Shaping a nanobody against a DUF1508 protein

A tryptophan, the only aromatic residue in the site, lay where a set of strands met a helix in the target, a DUF1508 domain-containing protein from Stappiaceae. The helix presented small alanines among long glutamate and arginine side chains. All structures and binding outcomes described here were predicted by a model, and none was measured in an experiment.

Target sequence: MKTTWKRTSPDRDNDGTATTNALPGISARVYLENGGRHWYWFVNGKAAISRGQEDTKDGAKAAVEAEFERIAAER

Starting nanobody: QVQLVESGGSLVQPGGSLRLSCAASGRYLRAYAIGWFRQAPGKEREFVAAILLVTGSKNYADSAKGRFTLSRDNTKNTVYLQMNSLKPDDTAVYYCAASRIGFVELSESDVNYWGQGTQVTVSS

The predicted pose of the binder on its target:
Amino acid sequence: MKTTWKRTSPDRDNDGTATTNALPGISARVYLENGGRHWYWFVNGKAAISRGQEDTKDGAKAAVEAEFERIAAER
Amino acid sequence: QVQLVESGGSLVQPGGSLRLSCAASGRYLRAYAIGWFRQAPGKEREFVAAILLVTGSKNYADSAKGRFTLSRDNTKNTVYLQMNSLKPDDTAVYYCAASRIGFVELSESDVNYWGQGTQVTVSS
Repeated sequence: MKTTWKRTSPDRDNDGTATTNALPGISARVYLENGGRHWYWFVNGKAAISRGQEDTKDGAKAAVEAEFERIAAER
Repeated sequence: QVQLVESGGSLVQPGGSLRLSCAASGRYLRAYAIGWFRQAPGKEREFVAAILLVTGSKNYADSAKGRFTLSRDNTKNTVYLQMNSLKPDDTAVYYCAASRIGFVELSESDVNYWGQGTQVTVSS
């Protein structure tokens, strides 16, 4: 499965979005809490699917990628 | 498609310690938060603690902070709850739970899979 990450806003490195061709209509976002230390992550389709928080950007991205793999396996 | 088996529940004296284990099996376990709820007699089942397997991130209910420690062994897909300074109010059936909600204090409705439960009794 290939996950495509890109900045949600081109001038910020603390907000990213992800998609994969394997899961049409599924997208994810990670971002750093304003004024905080936690990275939030969200996976959405037609409605919200899952969410969480991590201490690092890499942790939030890993959670998103694990969730993409789970969704693909359950289809 | 996820199965959870708890063990380690026992009778213990006040002030004692006990370690519960939850052995998880299934595919793509890394995407789940695995943790513990408990249900005392006559009470609703309440969240205790959970860990997201892919990252090791942990969340604790206020009642567990300072006394209970969650850990994991990913080579065995096993999550442990170390309970110290046990009090009679900790008497309950402890349930392992798995959820796709990945790091927030979980509610009962967030849980996708339940274990069978293990009895913990704190009494002199």

In the starting design, the binder's CDR1 loop lay along the target helix from A66 to E74. CDR2 covered target E54 and the helix from G59 to A66, while CDR3 reached target R70 and the strand backbone at R51. Each mutant was made from the current lead, the best design up to that point, and compared with it.

1. The first mutant changed F to G at position 103 in CDR3, where the phenylalanine had only grazed target R51, G52 and Q53. This was predicted to strengthen binding greatly, and the mutant became the current lead. G103 merely brushed target Q53, so the gain probably came from shedding an awkward ring or freeing the loop backbone.

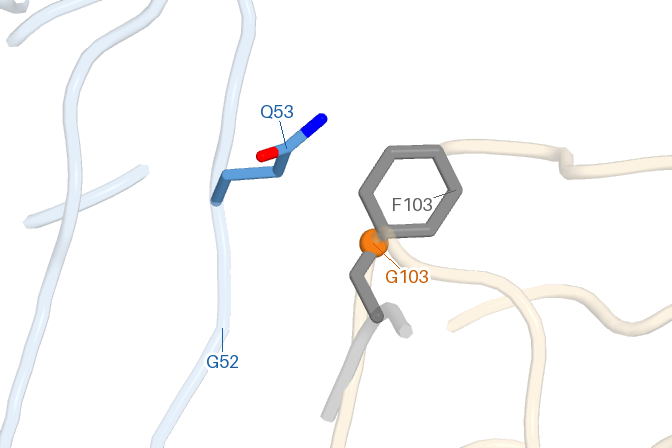
F to G at position 103 near target G52 and Q53, with the old side chain in gray, the new residue in orange and target residues in blue. These views use one predicted model apiece and draw its polar contacts as dashes; the text goes by what most predictions agree on, which may be fewer bonds.

2. Three mutations came together: S to N at position 57 in CDR2, and G to Q at 103 and V to N at 104 in CDR3. S57 had hydrogen-bonded to target E54, while G103 skimmed target Q53 and V104 rested on it. Predicted binding weakened sharply, and the lead was kept. The mutant could not be placed reliably on the target, and no single mutation could be blamed.

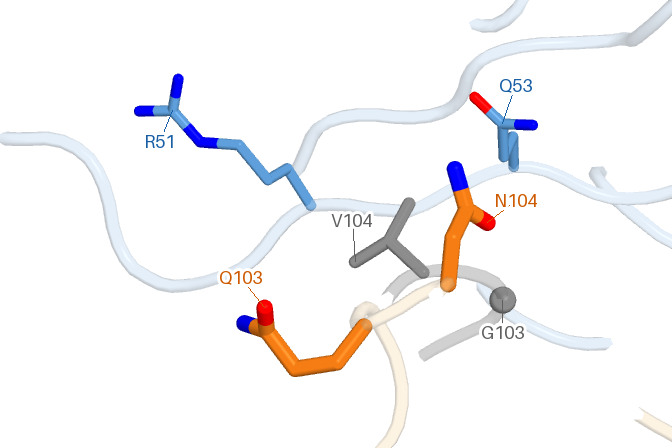
V to N at position 104 and G to Q at 103, beside target R51 and Q53.

3. In CDR1, R to Y at position 30 replaced an arginine that lay against target A66 and formed a salt bridge with E69. The change was predicted to weaken binding and was dropped. Y30 still touched target A66 and hydrogen-bonded to E69, but a neutral hydroxyl was probably a poorer partner for the carboxylate than a positive charge.

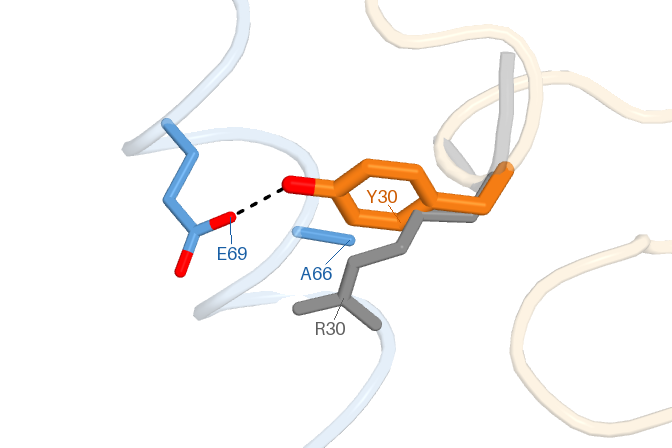
R to Y at position 30, with target A66 and E69.

4. R to L at position 100 in CDR3 removed an arginine that pressed against target R70, holding like charges close together. Binding was predicted to be far weaker, so the arginine stayed. No dependable arrangement of the complex emerged to explain why. Removing an apparent repulsion was evidently not enough.

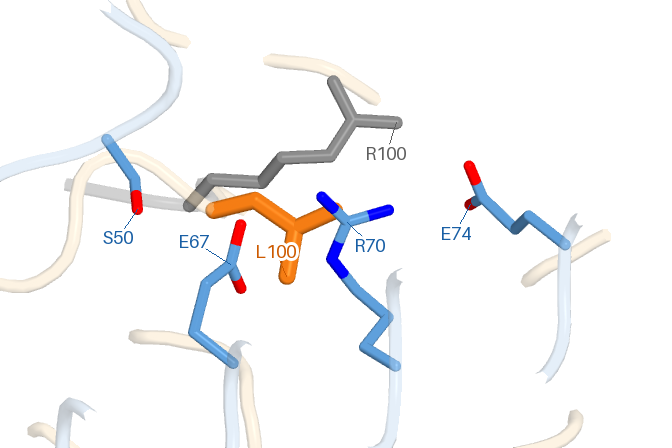
R to L at position 100, laid onto the earlier design's pose, with target S50, E67, R70 and E74.

5. L to F at position 52 enlarged a CDR2 residue that had just reached target W41, E54 and A63. The mutation was predicted to strengthen binding and was carried forward. F52 settled against target W41 and A63, suggesting that its ring filled a nonpolar space between strand and helix that leucine had left partly empty.

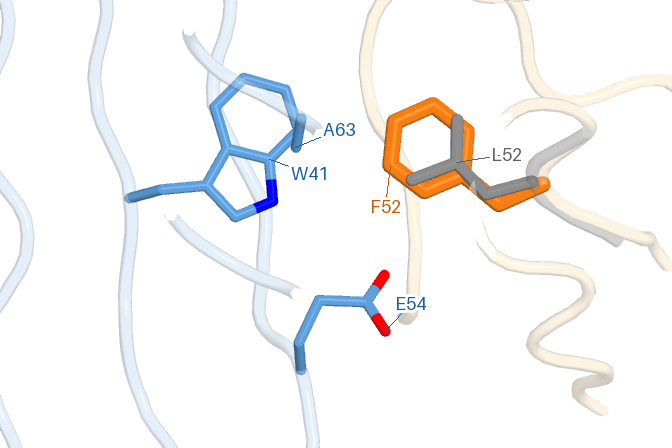
L to F at position 52, among target W41, E54 and A63.

6. F to W at position 52 put a still larger ring where phenylalanine met target W41 and A63. This was predicted to weaken binding severely, and F52 remained. The model found no trustworthy placement for the mutant. Read alongside leucine and phenylalanine, the result suggested a space of limited size that tryptophan overfilled.

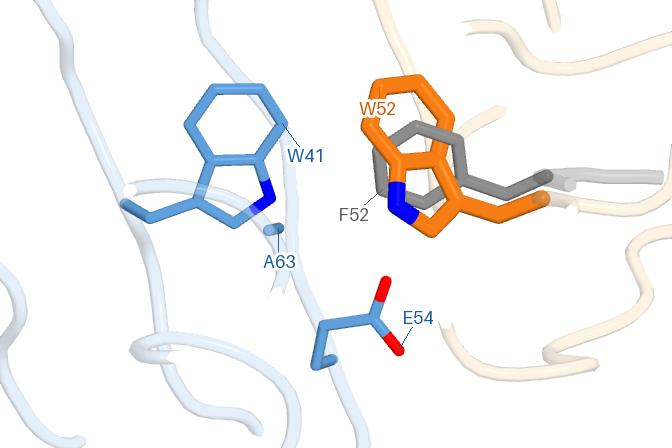
F to W at position 52, among target W41, E54 and A63.

7. R to S at position 100 shortened the CDR3 side chain that leaned on the like-charged target R70. Weaker binding was predicted, and the lead was unchanged. S100 made only glancing contact with target W41, I49, S50, R51, E67 and R70. Serine removed the charge but was probably too small to replace the packing.

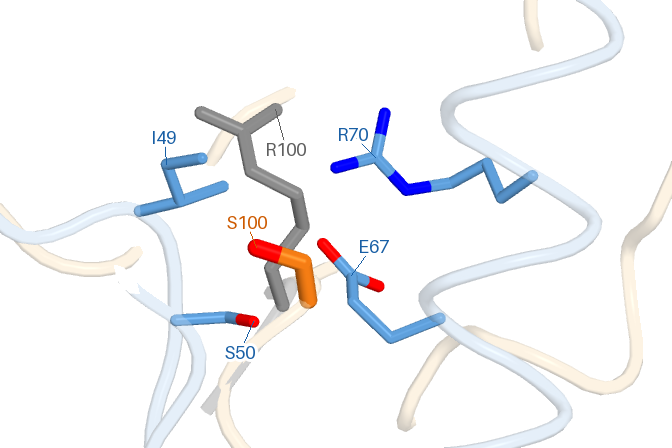
R to S at position 100, near target I49, S50, E67 and R70.

8. This mutant combined A to G at position 31 in CDR1 with R to Y at 100 and I to V at 101 in CDR3. A31 had rested on target A66 and R70, R100 on R70, and I101 on R51. Together the mutations were predicted to strengthen binding greatly, and all three entered the current lead. Y100 lay against target S50 and R70, V101 kept the contact with R51, and G31 lightly touched A66, E67 and R70. Elsewhere, binder Q1 gained contact with target E74, binder R27 reached A73, and binder Y28 traded A73 for A66. A neutral aromatic ring plausibly suited target R70 better than another arginine, but its share of the gain was not isolated.

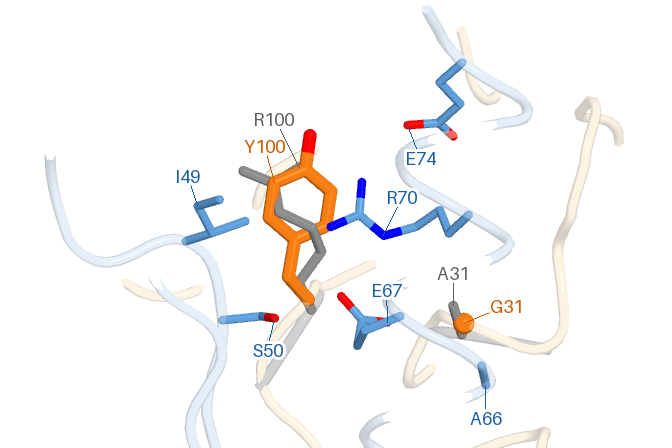
R to Y at position 100 and A to G at 31, with target I49, S50, A66, E67, R70 and E74.

9. Y to Q at position 32 replaced a CDR1 tyrosine that covered target R70 and E74 and hydrogen-bonded to the latter. The prediction was for much weaker binding, and Y32 was retained. Q32 held no lasting contact, and the recently gained contacts of binder Q1, R27 and Y28 disappeared. The tyrosine may have both gripped the helix and steadied its neighbours.

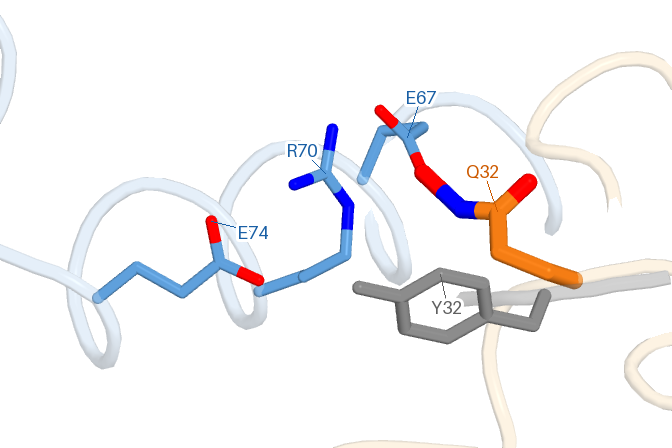
Y to Q at position 32, near target E67, R70 and E74.

10. In CDR2, T to K at position 55 altered a residue that sat against target E54 and G59 and hydrogen-bonded to E54. It was predicted to weaken binding and was set aside. K55 kept the packing but lost the hydrogen bond, and no salt bridge replaced it. The short hydroxyl side chain apparently met the glutamate with better geometry.

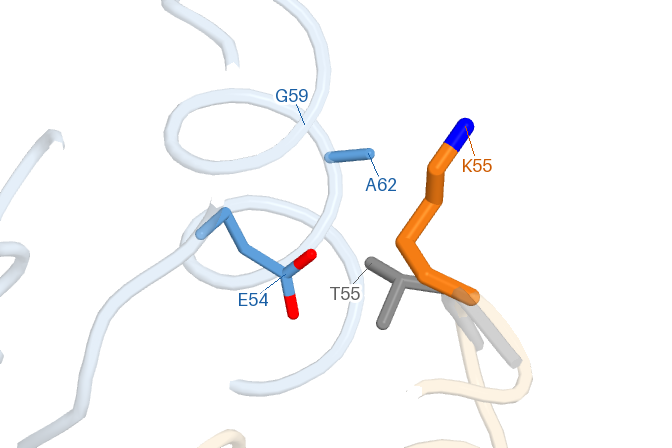
T to K at position 55, with target E54, G59 and A62.

11. Y to T at position 28 and Y to H at 32, both in CDR1, accompanied G to R at 103 in CDR3. Y28 had lain across target A66, E69 and R70, Y32 had held R70 and E74, and G103 had brushed Q53 and E54. The set was predicted to weaken binding greatly and was discarded. Without a reliable complex, the loss of the tyrosines could not be separated from the added bulk in CDR3.

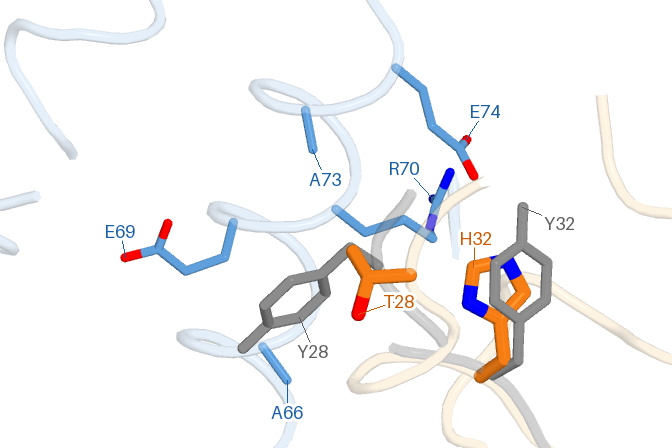
Y to T at position 28 and Y to H at 32, laid onto the earlier design's pose, with target A66, E69, R70, A73 and E74.

12. Within CDR3, Y to R at position 100 and V to I at 101 restored starting residues, alongside G to I at 103. Y100 had contacted target S50 and R70, V101 had contacted R51, and G103 had skimmed Q53 and E54. Modelled binding became far weaker, so the lead stood. The binder's placement was uncertain, leaving renewed charge repulsion and a crowded loop as possible causes.

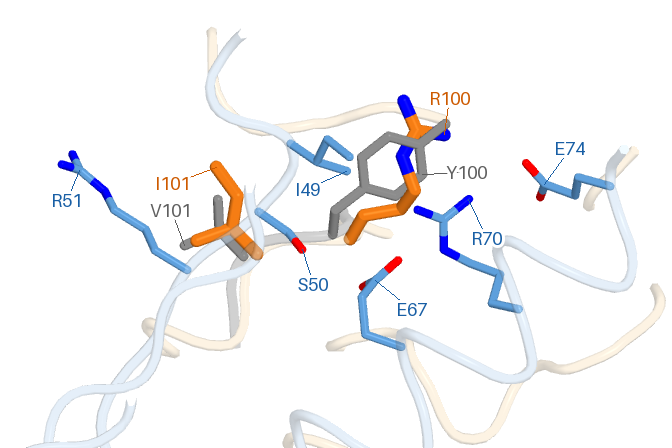
Y to R at position 100 and V to I at 101, with target I49, S50, R51, E67, R70 and E74.

13. G to F at position 102 added a ring to a CDR3 residue whose backbone hydrogen-bonded to the backbone of target R51 and Q53. A large weakening of binding was predicted, and glycine was kept. F102 preserved those bonds and reached target W41, and the backbone of binder G103 gained a hydrogen bond to Q53. However, binder Q1, R27 and V54 lost their packing against target E74, A73 and A62, respectively. Making room for the ring may have shifted the binder on the helix.

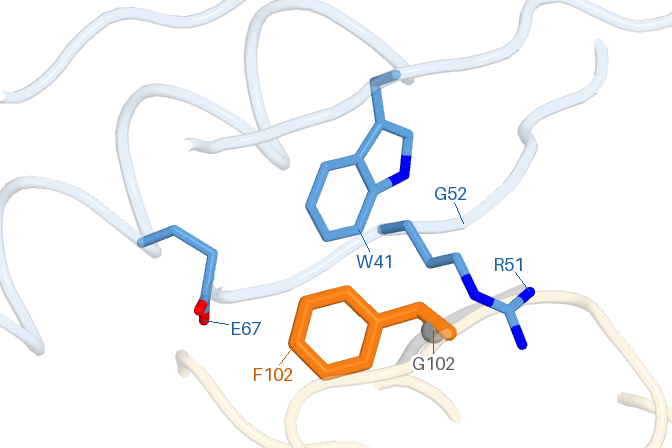
G to F at position 102, near target W41, R51, G52 and E67.

14. Y to S at position 32 removed the CDR1 ring that lay on target R70 and E74, with its hydroxyl bonded to E74. Binding was predicted to weaken, and the mutation was not adopted. S32 only grazed target E67. Binder Y100 took up a hydrogen bond to target E74, perhaps softening the loss, but binder Q1 and R27 lost their packing on the helix. Like glutamine, serine seemed unable to stand in for the ring.

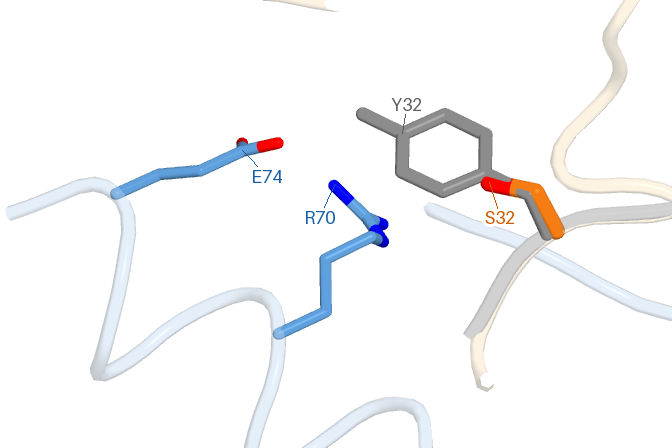
Y to S at position 32, with target R70 and E74.

15. Y to N at position 28 exchanged the CDR1 ring spanning target A66, E69 and R70 for a small amide. This was predicted to weaken binding, leaving the lead in place. N28 still touched target E69 and R70 and hydrogen-bonded to the E69 backbone, but no longer reached A66. Binder R30 gained a salt bridge with target E69, while binder Y32 lost its packing on E74. The new polar bonds apparently did not repay the lost surface contact.

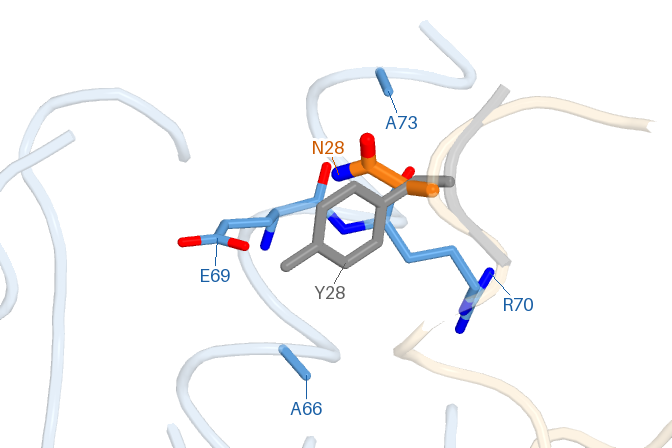
Y to N at position 28, beside target A66, E69, R70 and A73.

16. Y to F at position 28 removed only the hydroxyl from the side chain covering target A66, E69 and R70. Predicted binding was essentially unchanged, and the lead kept its tyrosine. F28 touched the same residues, suggesting that the ring did the useful work.

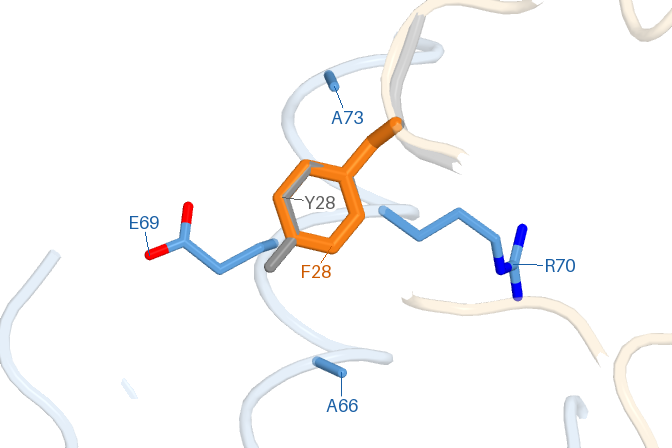
Y to F at position 28, beside target A66, E69, R70 and A73.

17. CDR3 received Y to R at position 100, G to F at 103 and E to P at 105. Y100 had leaned on target S50 and R70, G103 had lightly touched Q53 and E54, and E105 had made no consistent contact. The combination was predicted to weaken binding sharply and was not kept. No credible complex was obtained. Both reversions undid parts of earlier gains, and proline may have constrained the loop, but their separate effects were unresolved.

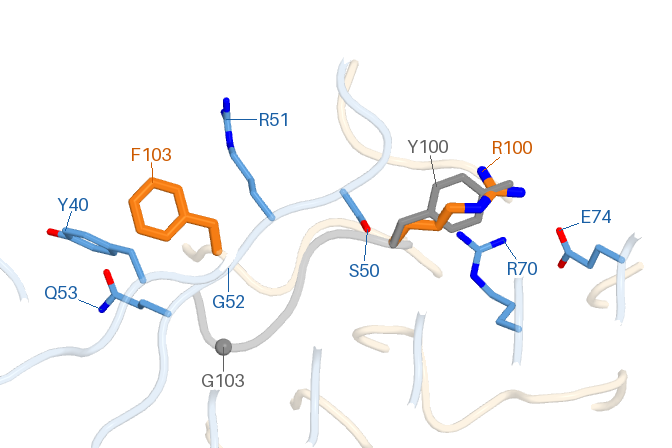
Y to R at position 100 and G to F at 103, with target Y40, S50, R51, G52, Q53, R70 and E74.

The best design overall was mutant 8, which differed from the start by G31, F52, Y100, V101 and G103. Its interface was modelled with confidence, and it was predicted to bind far more strongly than the starting nanobody.

Final nanobody: QVQLVESGGSLVQPGGSLRLSCAASGRYLRGYAIGWFRQAPGKEREFVAAIFLVTGSKNYADSAKGRFTLSRDNTKNTVYLQMNSLKPDDTAVYYCAASYVGGVELSESDVNYWGQGTQVTVSS

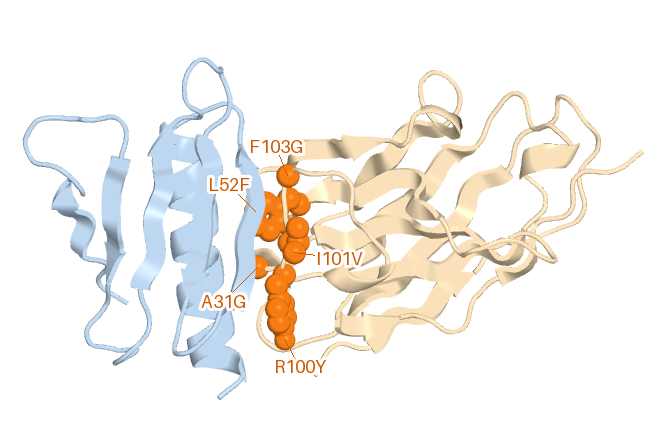
The whole final complex, with the target in pale blue, the binder in pale orange and the side chains that differ from the start as orange spheres.

Along the target helix, the predictions favored aromatic rings on the binder: tyrosine or phenylalanine at position 28, and tyrosine at 32, which also hydrogen-bonded to target E74. Tyrosine at 100 appeared to suit target R70, although it was introduced only together with G31 and V101. Against target W41 and A63, binder position 52 did best with phenylalanine. Target E54 was met by the short hydroxyl side chains of binder T55 and S57, and arginine was preferred to tyrosine at binder position 30.

Along the target strand, the predictions favored glycine at binder positions 102 and 103, with G102 pairing its backbone with target R51 and Q53. Binder V101 and V104 rested on those same residues, and binder D110 formed a salt bridge with R51. The changes to avoid were bulk at 102 or 103, tryptophan at 52, lysine at 55, leucine or serine at 100, and smaller polar residues in place of the CDR1 rings.